How can a binder grip a helical surface where greasy side chains sit among charged ones, which are costly to strip of water? This is the problem posed by the archaeal UPF0147 protein MMALV_00410.

The target sequence is: MADKIKQIADAMDMLAEDTSVPRNIRKGATDAKARLLDTKDAMDVRCAGAINILDDLANDPNIPLQARTLIWQIISQLETVAKGN

The starting binder is a nanobody, numbered sequentially along its chain: EVQVVESGGGLVQPGGSLRLSCAASGFSASTTILAMGWYRQAPGNQHERVAIIYLAGFTRYPDSVKGRFTISRDNAKNTGYLQMNSLKSEDTAVYYCATHAIDSSGNPYEYWGQGTQVTVSS

Predicted structure:
Amino acid sequence: MADKIKQIADAMDMLAEDTSVPRNIRKGATDAKARLLDTKDAMDVRCAGAINILDDLANDPNIPLQARTLIWQIISQLETVAKGN
Amino acid sequence: EVQVVESGGGLVQPGGSLRLSCAASGFSASTTILAMGWYRQAPGNQHERVAIIYLAGFTRYPDSVKGRFTISRDNAKNTGYLQMNSLKSEDTAVYYCATHAIDSSGNPYEYWGQGTQVTVSS
């Protein structure tokens, strides 16, 4: 579980640090990571919050295709974590 | 060849219901449909996403349709559905299904259907 959360957080960092990606998308990735790592909430609530932020980014009409694809993959991983431990 | 085909559109009175289907076919066995979304476009407007469902069933809706529209998917059939209840004249649009997929090498694919007309009028 902890290793999976770290892998997901690292993927969010890759998106947040990719200067070929627009600033609003990079900031959104940072916000999603912060939401995932907010230990004040239960894991399912943390995952759902991060998914909501990421889905907003994937729905942005200006998002590059490769960034949108990474977001979809991250969401798929968060879904798995949210549904099980 | 990959095809995405919508069906189920039509003319319906306000307060009525329709169920749209989105049949996706022709994907290789190594391709995963990560998300299926429904979008609509009225004349003179840009596309608006009205529903999305992700691989494990997580869904999102805008406030304009929340509580009235329900998206679902049957992963075994690569088919998505949009149940539209309590329809309003403002829901009149062409509805498009989009599939968002990835192959085993990480290559992304996005396929759109041709659209199906939904008209809500007396």
């Amino acid at each position: 579980m902890a290793d999976k959360i770290k892998q997901i957080a690292d993927a969010m960092d890759m998106l947040a640090e990719d200067t070929s990606v627009p600033r609003n998308i990079r900031k959104g990735a940072t916000d999603a990571k912060a939401r995932l790592l907010d230990t004040k909430d239960a894991m399912d609530v943390r995952c759902a919050g991060a998914i909501n932020i990421l889905d907003d980014l994937a729905n942005d009409p200006n998002i590059p295709l490769q960034a949108r694809t990474l977001i979809w993959q991250i969401i798929s991983q968060l879904e798995t974590v949210a549904k099980g431990n | 060849e990959v095809q995405v085909v919508e069906s189920g559109g039509g003319l319906v009175q306000p307060g009525g219901s329709l169920r749209l289907s989105c049949a996706a076919s022709g994907f290789s066995a190594s391709t995963t449909i990560l998300a299926m979304g429904w979008y609509r476009q009225a004349p003179g407007n840009q596309h608006e996403r009205v529903a999305i469902i992700y691989l494990a069933g997580f869904t999102r809706y805008p406030d304009s349709v929340k509580g009235r529209f329900t998206i679902s998917r049957d992963n075994a059939k690569n088919t998505g559905y949009l149940q539209m209840n309590s329809l309003k004249s403002e829901d009149t649009a062409v509805y498009y299904c989009a599939t968002h997929a990835i192959d085993s090498s990480g290559n992304p694919y996005e396929y759109w259907g041709q659209g199906t007309q939904v008209t809500v009028s007396s």

All structures and outcomes are computed rather than measured, with each effect judged by how a prediction model rates the interface.

Initially, binder Leu34 and His100 rest against target Trp72, and the backbone of the CDR2 loop hydrogen-bonds to target Glu79 and Lys83. Binder Arg49 and Arg60 pair with target aspartates, and binder Glu110 with target Arg68. Each trial modifies the best design so far and is compared with it.

Trial 1 combines p.Leu34Val, p.Phe58Leu and p.Glu110Asp, and ranks far lower. The shorter Asp110 loses the salt bridge to target Arg68, Leu58 misses target Ala48, and binder Arg60 parts from target Asp56. No single substitution can be blamed.

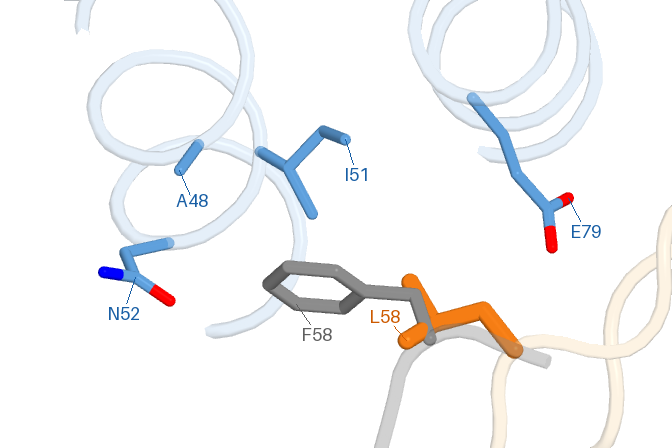
Substitution p.Phe58Leu near target Ala48, Ile51 and Glu79, with the old side chain gray, the new orange and the target blue. These views use one predicted model apiece and draw its polar contacts as dashes; some don't hold up in repeat predictions, and the text doesn't count them.

In trial 2, p.His100Leu with p.Pro108Glu is computed to be strongly unfavorable. Leu100 still meets target Trp72, while position 108 keeps target Thr69 but loses Leu65. A carboxylate may be a poor neighbor for that leucine.

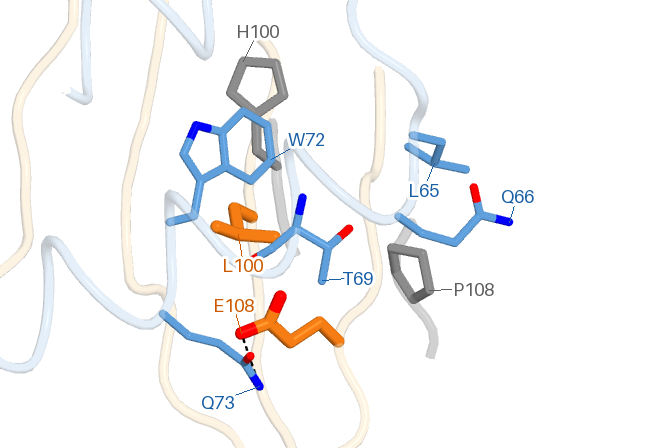
Substitutions p.His100Leu and p.Pro108Glu near target Leu65, Thr69 and Trp72.

Trial 3, p.Phe58Trp alone, ranks lower. The larger ring retains target Ile51 and Glu79 but gives up Ala48 without finding a new partner, suggesting a poorer fit in these surroundings.

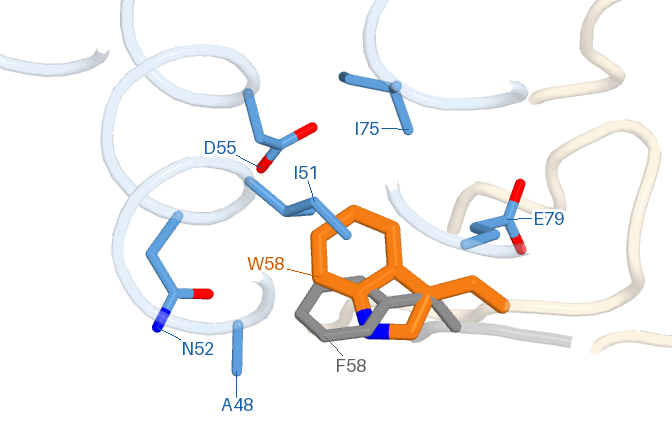
Substitution p.Phe58Trp near target Ala48, Ile51 and Glu79.

Trial 4 makes p.Tyr54His, which is computed to be unfavorable. Tyrosine hydrogen-bonds to target Asp55 and touches Ile75; histidine instead lies against target Ile51 and Trp72. The new contacts apparently do not repay the loss.

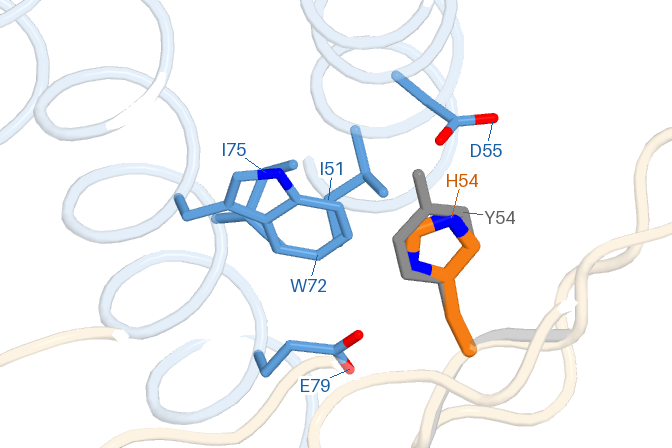
Substitution p.Tyr54His near target Ile51, Asp55 and Trp72, with the old binder overlaid on the new pose.

With p.Leu34Ile, p.Tyr54Arg and p.Leu55Ile, trial 5 ranks far lower. Arg54 gains a salt bridge to target Glu79, but binder residues 55 to 57 lose their backbone hydrogen bonds to it. One ion pair is probably poor compensation for a loop cradling the carboxylate.

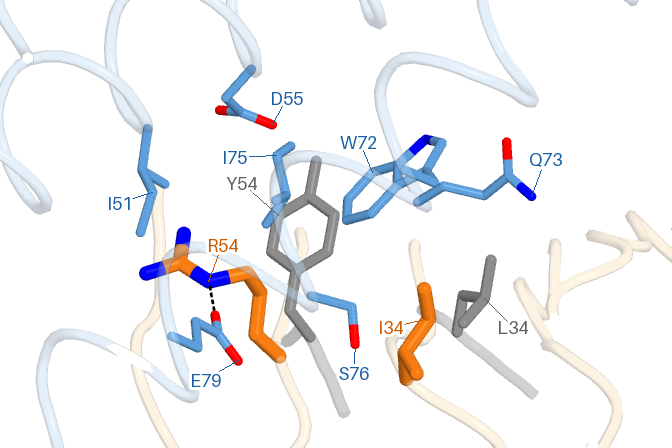
Substitutions p.Tyr54Arg and p.Leu34Ile near target Asp55, Trp72 and Glu79.

Trial 6 joins p.Leu34Ser, p.Phe58Tyr and p.Arg60His, and ranks lower. His60 keeps a hydrogen bond to target Asn52 but, being shorter and mostly neutral, lacks arginine's salt bridges to target Asp55 and Asp56. Ser34 only grazes target Trp72, and the CDR2 backbone loses some hydrogen bonds.

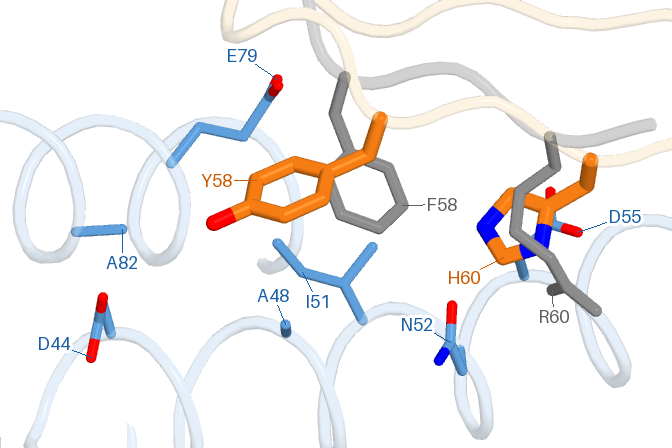
Substitutions p.Phe58Tyr and p.Arg60His near target Ile51, Asn52 and Asp55.

In trial 7, p.Ala56Glu with p.Pro108Gly is computed to be favorable, and both are carried forward. Glu56 preserves the backbone bonds to target Glu79 and Lys83 and adds a salt bridge to the lysine. Gly108 largely gives up proline's packing against target Leu65 and Thr69. The new charge pair is a plausible cause, although it is not tested alone.

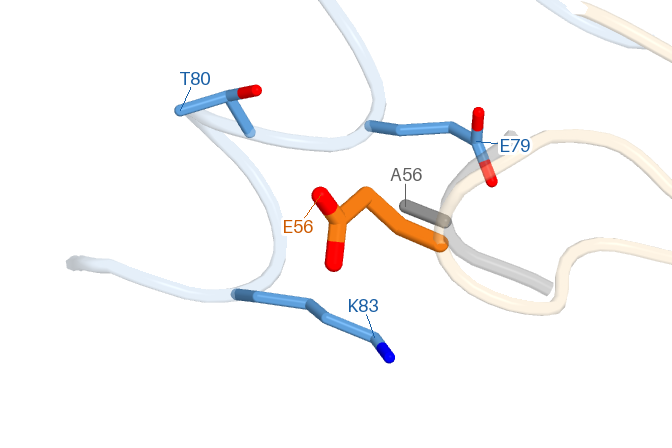
Substitution p.Ala56Glu near target Glu79, Thr80 and Lys83.

Trial 8, p.Tyr54Ala, ranks higher and is kept. The hydrogen bond to target Asp55 disappears, but binder Ala54, Ala35 and Ile52 now meet target Trp72, and binder Phe58 trades target Ala48 for Asp55. Removing the ring seems to let its neighbors settle around the tryptophan, which histidine, still bulky, may only partly allow.

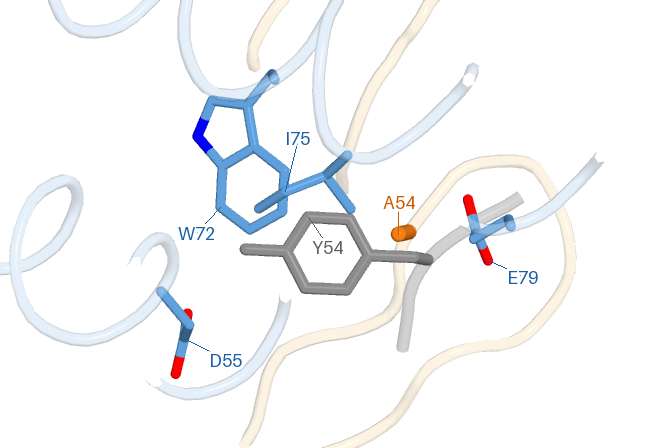
Substitution p.Tyr54Ala near target Asp55, Trp72 and Ile75.

Trial 9 brings p.Phe58Ile, p.His100Asn and p.Gly108Phe, and ranks far lower. Ile58 no longer reaches target Ile51 or Asp55, and Asn100 leaves target Trp72 to hydrogen-bond with Thr69. Phe108 finds target Gln66, Thr69 and Leu70, apparently too little to offset the aromatic packing lost elsewhere.

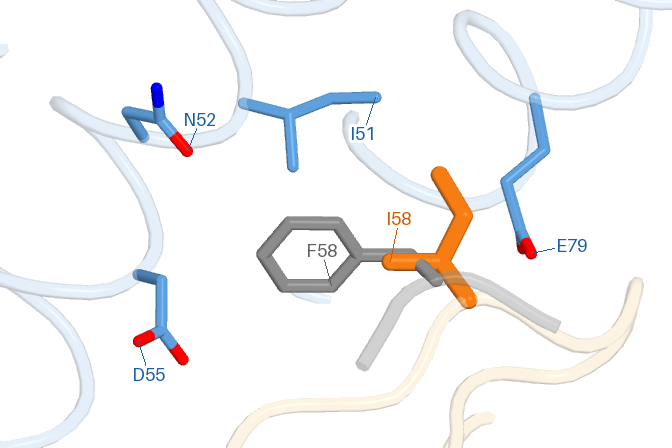
Substitution p.Phe58Ile near target Ile51, Asp55 and Glu79.

Trial 10 combines p.Ala29Pro, p.Phe58Trp and p.Ile102Val; it ranks higher, and all three are retained. Trp58 adds target Trp72 to phenylalanine's contacts, Val102 keeps target Thr69 but loses Gln73, and Pro29 has no stable partner. Recall that tryptophan ranks lower in trial 3, with binder Tyr54 present. Ala54 may now leave it room, though the accompanying substitutions could also account for the gain.

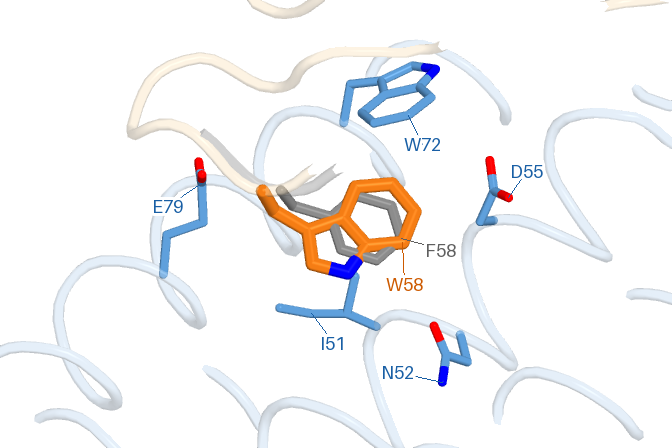
Substitution p.Phe58Trp near target Ile51, Asp55, Trp72 and Glu79.

In trial 11, p.Trp58Arg with p.Gly108Pro is computed to be strongly unfavorable. Arg58 forms a salt bridge with target Glu79 but abandons Asp55 and Trp72, while Pro108 touches target Gln66 and Thr69. As in trial 5, the new ion pair comes with lost backbone bonds to Glu79, and here binder Glu56 also sits near that like charge.

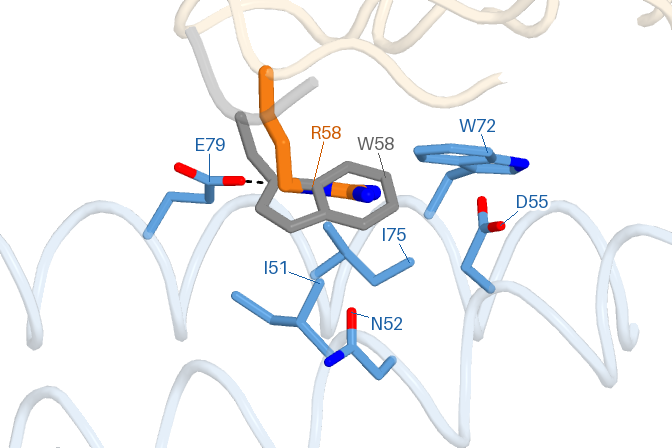
Substitution p.Trp58Arg near target Asp55, Trp72 and Glu79.

Trial 12, comprising p.Ala35Ser, p.Leu55Arg and p.Glu110Arg, ranks far lower. The variant cannot be placed reliably, so its contacts are unknown. Reversing the charge that faces target Arg68 is one likely liability; a hydroxyl beside target Trp72 may be another.

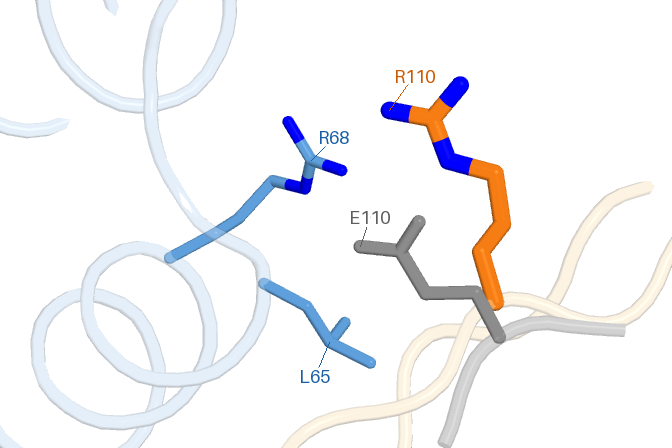
Substitution p.Glu110Arg near target Leu65 and Arg68, with the variant overlaid on the earlier design's pose.

Trial 13 makes only p.Leu34Asn and ranks lower. Asparagine still touches target Trp72 and gains a hydrogen bond to Ser76, but loses Gln73. This patch appears to prefer leucine's nonpolar surface to an amide that must shed water.

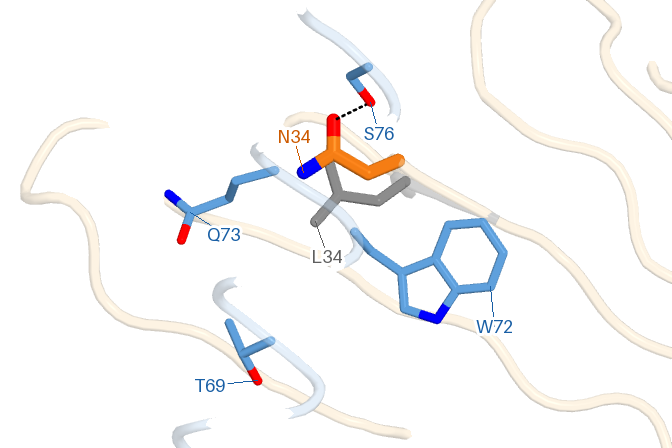
Substitution p.Leu34Asn near target Trp72, Gln73 and Ser76.

With p.Leu55Arg, p.Gly57Ser and p.Asn107Thr, trial 14 ranks about the same and is not adopted. Binder positions 55 and 57 still hold target Glu79 through their backbone, which may explain their tolerance, although binder Glu56 loses its backbone bond to target Lys83. Position 107 merely brushes target Gln66 either way.

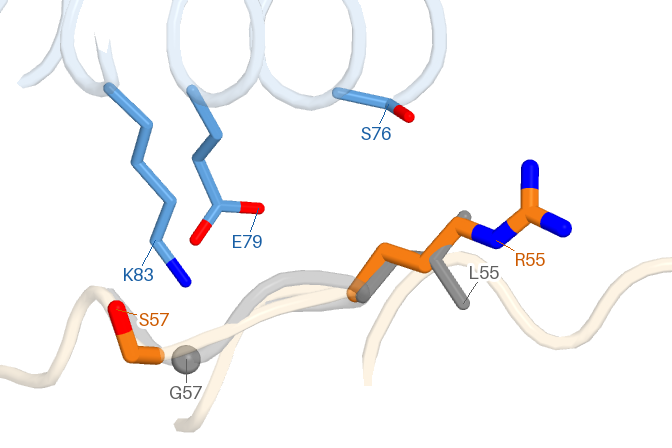
Substitutions p.Leu55Arg and p.Gly57Ser near target Ser76, Glu79 and Lys83.

In trial 15, the set p.Ala35Val, p.Ala54His and p.Ala101Ser is computed to be strongly unfavorable. Val35 stays on target Trp72, His54 meets target Ile75, and Ser101 makes no lasting contact. Binder Leu55 loses its hold on target Ser76 and Glu79, suggesting that added bulk displaces the loop.

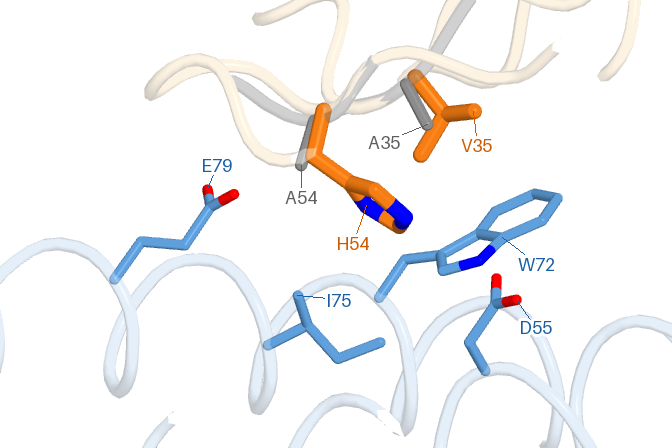
Substitutions p.Ala54His and p.Ala35Val near target Trp72, Ile75 and Glu79.

Trial 16 pairs p.His100Ile with p.Gly108His and ranks far lower. It removes a ring from target Trp72 and adds bulk near target Gln66 and Thr69, but no dependable pose emerges to explain the result.

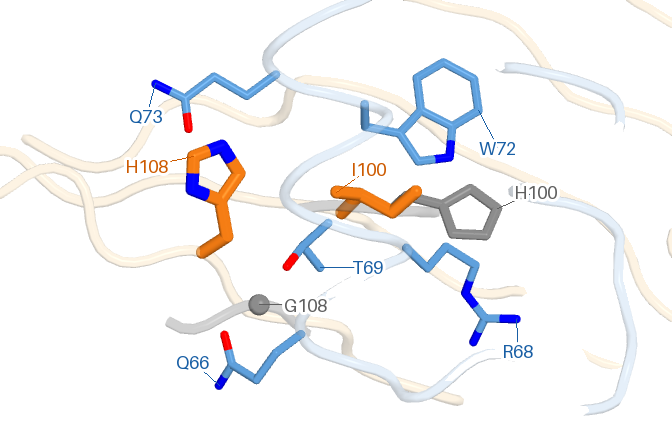
Substitutions p.His100Ile and p.Gly108His near target Gln66, Thr69 and Trp72.

The best design overall comes from trial 10, carrying p.Ala29Pro, p.Tyr54Ala, p.Ala56Glu, p.Phe58Trp, p.Ile102Val and p.Pro108Gly. It ranks far higher than the start, and its interface is predicted with confidence.

Its sequence is: EVQVVESGGGLVQPGGSLRLSCAASGFSPSTTILAMGWYRQAPGNQHERVAIIALEGWTRYPDSVKGRFTISRDNAKNTGYLQMNSLKSEDTAVYYCATHAVDSSGNGYEYWGQGTQVTVSS

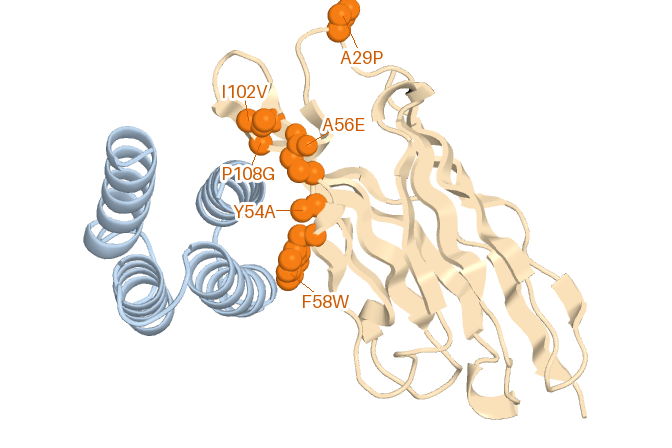
The final complex, with the target pale blue, the binder pale orange and side chains that differ from the start as orange spheres.

The predictions favor a binder that surrounds target Trp72 with nonpolar and aromatic side chains: Leu34, Ala35, Ile52, His100 and a large ring at 58, with tryptophan favored only in a design with the small Ala54. Around this core they favor matched charges, with binder Arg49 and Arg60 facing the target's Asp55 and Asp56 patch, binder Glu56 facing target Lys83, and binder Glu110 facing target Arg68. Target Glu79 appears best served by the backbone of binder residues 55 to 58.

They disfavor polar asparagine at binder position 34 and bulk at 54. On the less certain evidence of combined substitutions, they also argue against nonaromatic residues at binder position 58, replacing His100, and shortening or reversing the binder side chains that form salt bridges.